# Designing a minibinder against ribonuclease VapC

The target is ribonuclease VapC from Chloroflexales, or possibly one domain of it. The site is mostly helical, with hydrophobic side chains bordered by polar residues and loops. All structures and binding outcomes here are computed predictions, not laboratory measurements.

Target sequence: MRIYLDTCTLHRPLDDRTQLRIALEADAVLTLLTLCAQGTLTLVVSAVNAFETARNPRPQRALFVQAIMARAAEYIPLTDEIEARAQELERAGVKAIDALHWATAEAAGVDRFCTCDDRFYRKMKAVPGVTLKAVTPLELIQEVVPC

Starting binder, 94 residues: NEEEEKSSKKMLKLFMAIYREFKENGSNFEELEEILEKKKKEGGLDEEDFNYLRALTFFYFLIDEATEEERERFMKVILRRLRRLREEAKKESQ

Folding the sequences together gives this model.
């Protein structure tokens, strides 16, 4: 199974854990990354992840994501095809950066798009004609780890 | 710049100290949480630095050091917490 995480989801382990949901999502993301290191899952990262990481004002957050990206199995460059697809999604009401993430994951042919962003998650379920499956980290863990 | 280098050096030294103590105590995740909490109480760590060190320690341990059995144990703990959260949410909605 090939998975794509948007950049805010890759950051989740660094977030304040006072809320139980955030703490569990952070642990879920660490678990997913562990499964990727074991070869059970395939982590796909992108130029969109790299662009956001390069602009992050917090050096520790940038370094953490860079360590993840250095261990990823696949890196997807930004292409004219991806940009064109992202523009279609923007016209459908998707924010520009989210549209780039989604278009990149579509072009890579990943099995799951994993996001902690509830608004983006709900929006992508409402866009007609999309075949890529959006999941939260908690949903994805339940899907890939046996009880 | 020199300030960024000094901050990075301080953070690296602190990470290495936490990781060393973790390894000396048998690489137990529950003890790692205790080690991190101890360092936070001793001062010199804000919330962001604490969260960073915890994430970094878990990441490098799970990726580079943990045995397959240790990784499975970690995943089982996470799944139990997820099941507990879902059960608590159902009770609150009744």

The binder meets the site with its third and fourth helices. Every substitution is made in the binder, on the best design so far, and judged against that design.

## Design 1: R54H + A55L

Which direction does predicted binding move with R54H + A55L? Downward. In helix 3, H54 removes a like-charge pairing with target R17 but makes no steady contact. L55 keeps alanine's contacts with target P13 and F64 and adds L14 and L30. Leucine may be too bulky here, though either substitution could be responsible.

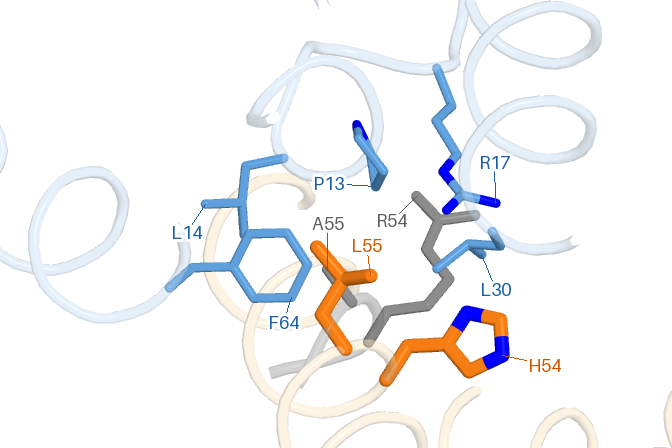
R54H + A55L near target P13, L14, R17, L30 and F64, with old side chains gray, new ones orange and target residues blue. Only one of the repeated predictions is pictured each time, with dashes for its possible hydrogen bonds; a bond that most other predictions lack is treated as absent in the text.

## Design 2: R71Q + M75I

Does R71Q + M75I improve the fit to the target? Yes, predicted binding improves greatly, and both are carried forward. In helix 4, binder Q71 still packs against target T34 and Q38 and adds a hydrogen bond to Q38. I75 keeps target T31 and L35 and also reaches V145. An amide partner and a branched hydrophobic side chain plausibly suit this patch, but their contributions cannot be separated.

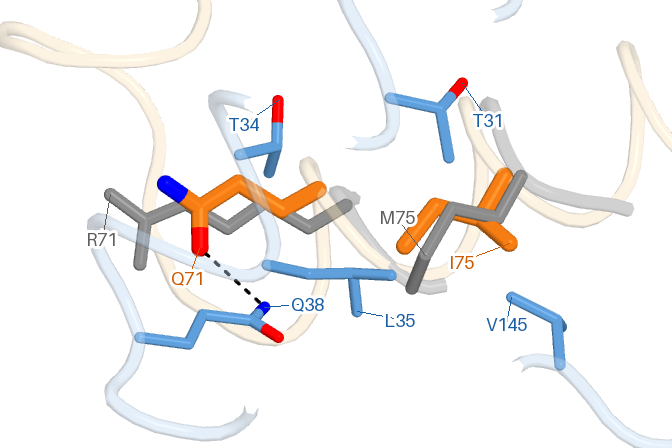
R71Q + M75I near target T31, T34, L35, Q38 and V145.

## Design 3: L62N

Is L62N bad news for binding? Yes, predicted binding suffers badly. L62, in helix 3, only grazes target L30 and T34. N62 packs against T34, but binder E48, R54 and A55 lose contacts with target R58, R17 and L14, respectively. Leucine may help hold the helix in position.

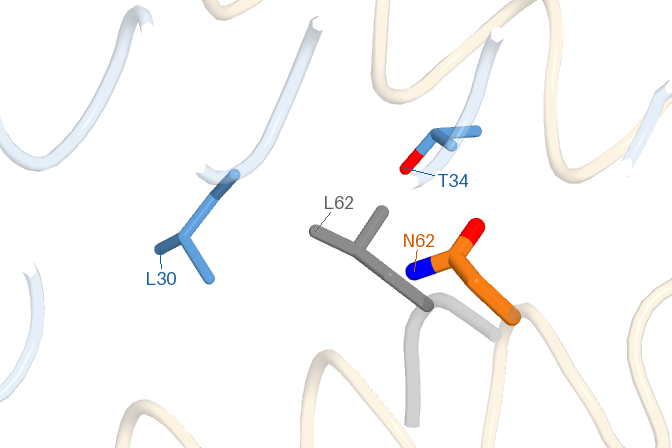
L62N near target L30 and T34.

## Design 4: L85F

If built, would the L85F variant beat the best design so far? Most likely, yes: predicted binding rises, and F85 is kept. Both side chains pack from helix 4 against target L20 and L24. With the partners unchanged, the larger ring presumably covers these leucines more fully.

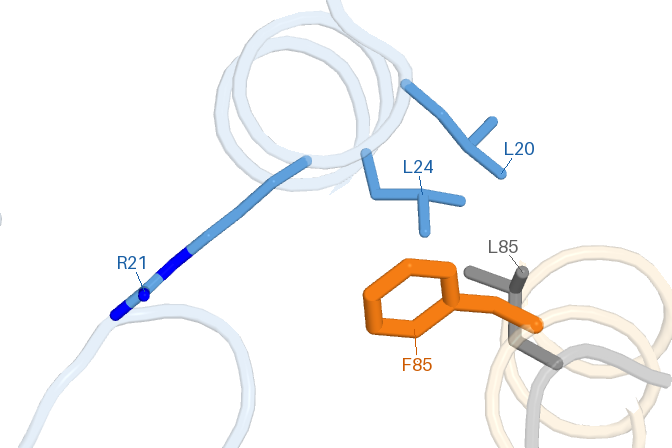
L85F near target L20, R21 and L24.

## Design 5: D64E + L79H

Does D64E + L79H disrupt association with the target? Yes, predicted association weakens. Binder E64 preserves the salt bridge to target R71, and H79 still packs against target V145. The contacts leave the decline unexplained, although polar histidine may suit valine less well than leucine does.

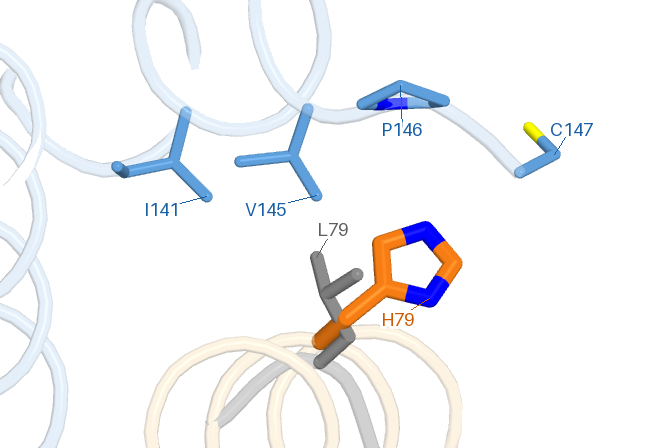
L79H near target I141, V145, P146 and C147.

## Design 6: F59Y + I63H

Is predicted binding up, down or flat after F59Y + I63H? Down. Binder F59, in helix 3, lies against target L33, F64, A67, I68 and R71, and tyrosine retains them all. H63 keeps target A37 but trades L33 and T34 for R71. Both substitutions bring polar atoms to a largely hydrophobic surface, so either may be costly.

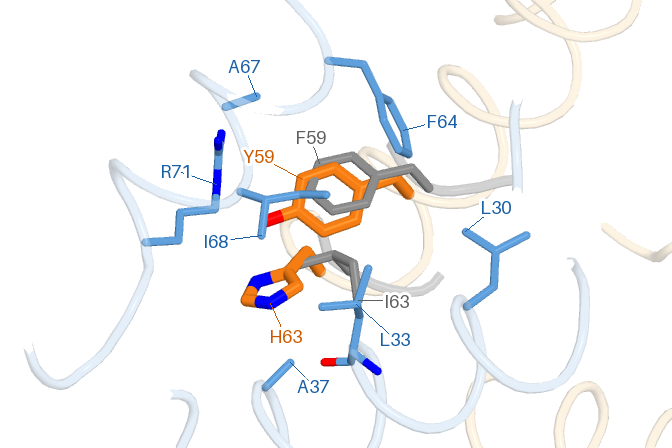
F59Y + I63H near target L33, A37, F64, A67, I68 and R71.

## Design 7: F59A

Which way does F59A move predicted binding? Downward. Of the ring's partners, alanine reaches only target F64, and binder I63 also loses target L33. This lone substitution suggests that the ring's broad packing matters.

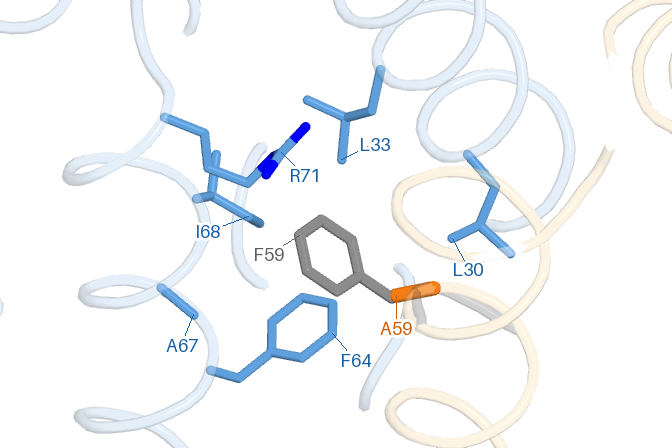
F59A near target L33, F64, A67, I68 and R71.

## Design 8: F59E + E68T

Does F59E + E68T make the interface more complementary? No, predicted binding worsens sharply. E59 retains only target F64, while binder position 68 just brushes target Q38 before and after. Losing the ring and placing a charge on a hydrophobic patch is the likelier cause, though E68T may contribute.

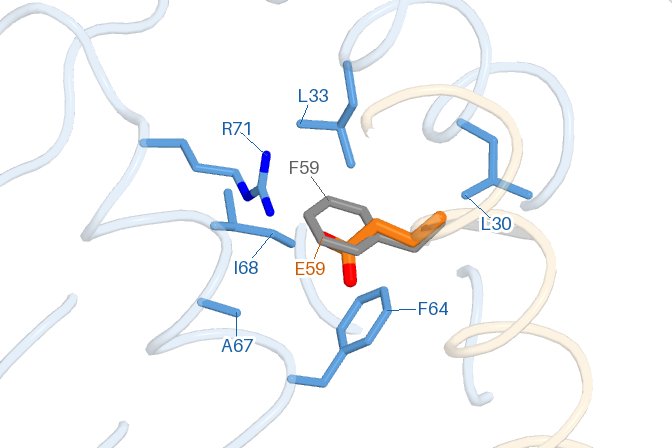
F59E near target L33, F64, A67, I68 and R71.

## Design 9: I63R + L79Q

Does I63R + L79Q spell trouble for binding? Yes, the predicted loss is large. R63 gives up target L33, T34 and A37, hydrogen-bonds to the backbone of A67, and sits against the like-charged target R71. Q79 keeps target V145, adds C147, and hydrogen-bonds to the backbone of V145 and P146. The new hydrogen bonds apparently cannot offset reduced hydrophobic packing and possible charge repulsion.

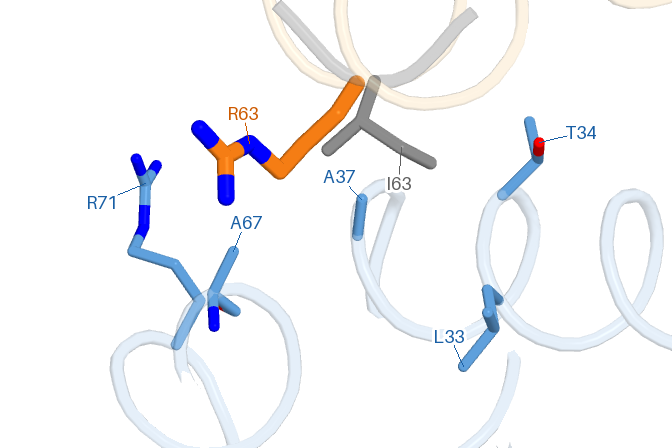
I63R near target L33, T34, A37, A67 and R71.

## Design 10: F59W + Q71Y

Would a variant with F59W + Q71Y outdo the best design so far? Probably not; it is predicted to fall far short. W59 holds target L33, I68 and R71 but loses F64 and A67. Binder Y71 still packs against target T34 and Q38, without the hydrogen bond. Either larger side chain may disturb the fit.

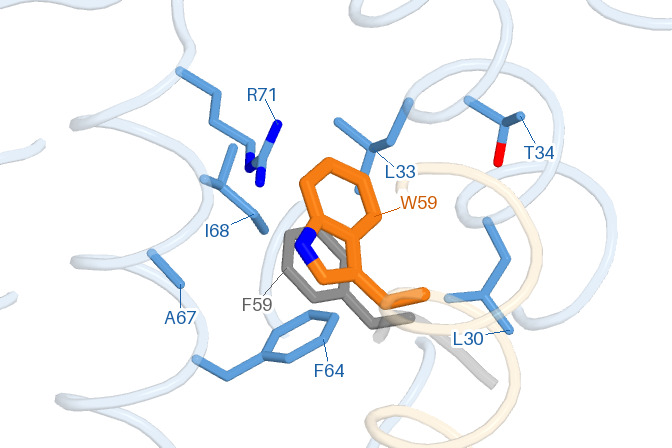
F59W near target L33, F64, A67, I68 and R71.

## Design 11: F58W

Does F58W disturb association with the target? Yes, predicted association drops. Both rings pack against target L30, but with tryptophan, binder F59 loses target L33 and binder I63 loses target A37. The extra bulk may displace its neighbours in helix 3.

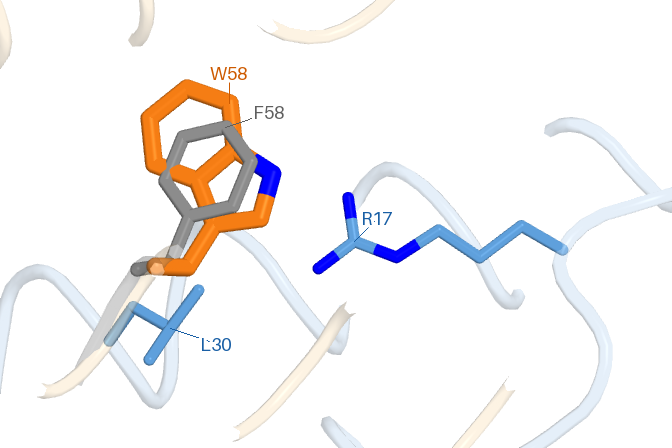
F58W near target R17 and L30.

## Design 12: L82I

Does predicted binding rise, fall or stay flat after L82I? It stays about flat, so L82 remains. In helix 4, isoleucine keeps target L138 and adds L24 and Q142. These similar hydrophobic side chains seem interchangeable here, despite the extra contacts.

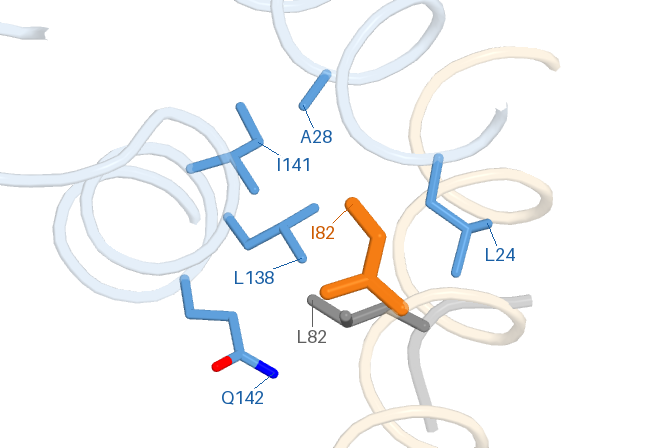
L82I near target L24, L138 and Q142.

## Design 13: E33I + F85H

Where does predicted binding go with E33I + F85H? Downward. Binder position 33, in helix 2, has no steady target contact either way. H85 still meets target L20 and L24, but its smaller, more polar ring probably suits them less well. An indirect effect of E33I remains possible.

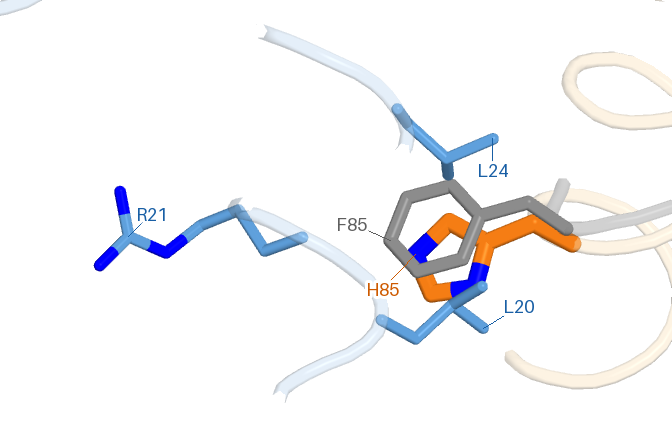
F85H near target L20, R21 and L24.

## Design 14: N51Y + I78T

Does N51Y + I78T improve complementarity with the target? Yes, predicted binding improves, and both are kept. N51, in helix 3, only skims target P13 through D16, whereas Y51 packs along the loop at D15, D16 and R17. In helix 4, T78 meets target D27 as isoleucine did, and binder R54 gains a salt bridge to D27. Better loop coverage, a more polar neighbour for the aspartate, or both could explain the gain.

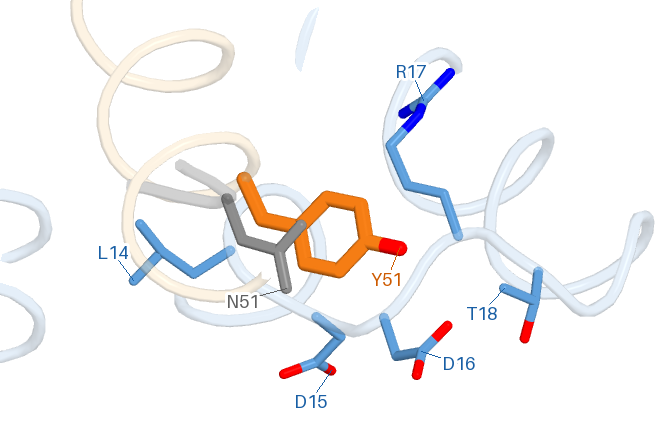
N51Y near target L14, D15, D16, R17 and T18.

## Design 15: L62T + I63V

Is L62T + I63V bad news for binding? Yes, predicted binding falls steeply. T62, like leucine, only grazes target L30 and T34, while the shorter V63 keeps target L33 but loses A37. The result echoes L62N, suggesting that position 62 needs hydrophobic bulk, although valine may share the cost.

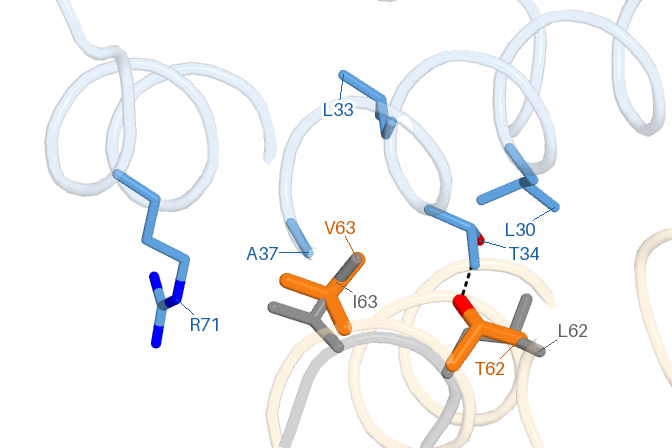
L62T + I63V near target L30, L33, T34 and A37.

## Design 16: E92V

If built, would the E92V variant beat the best design so far? Probably not; they are predicted to be about even, so E92 stays. Neither side chain makes steady target contact from the end of helix 4, which likely explains the indifference.

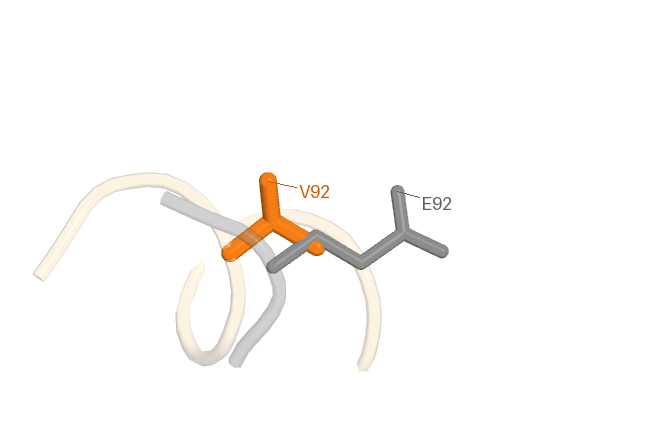
E92V, with no target residue close enough to be drawn.

## What the target wants from a binder

Design 14 is the overall best, carrying N51Y + R71Q + M75I + I78T + L85F, and is predicted to bind far better than the start.

Final binder: NEEEEKSSKKMLKLFMAIYREFKENGSNFEELEEILEKKKKEGGLDEEDFYYLRALTFFYFLIDEATEEEQERFIKVTLRRLRRFREEAKKESQ

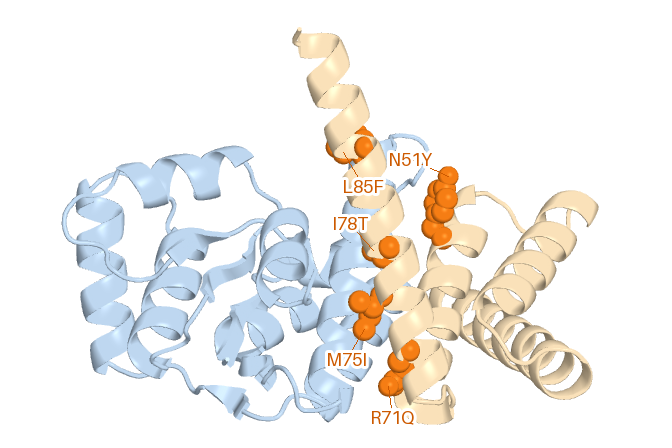
The final complex, with the target pale blue, the binder pale orange and side chains that differ from the start as orange spheres.

On helix 3, the predictions favor F59 on the patch formed by target L33, F64, A67 and I68, supported by binder F58, L62 and I63. They also favor Y51 along the target's D15–R17 loop, tested only together with T78 beside target D27.

On helix 4, they favor Q71 for hydrogen bonding to target Q38, paired with I75 against target T31, L35 and V145. Binder L79 remains against target V145, leucine or isoleucine serves at 82, and phenylalanine is preferred over target L20 and L24 at 85. The modelled interface also has salt bridges from binder E48 to target R58, binder D64 to target R71, and binder R54 and R81 to target D27.

The predictions argue against shrinking F59, enlarging F58 or making L62 polar. Evidence from paired substitutions also cautions against a larger residue at 55 or 59, and against polar or charged side chains at 59, 63, 79 and 85. Extra contacts alone do not ensure better predicted binding; size and polarity need to suit the surface.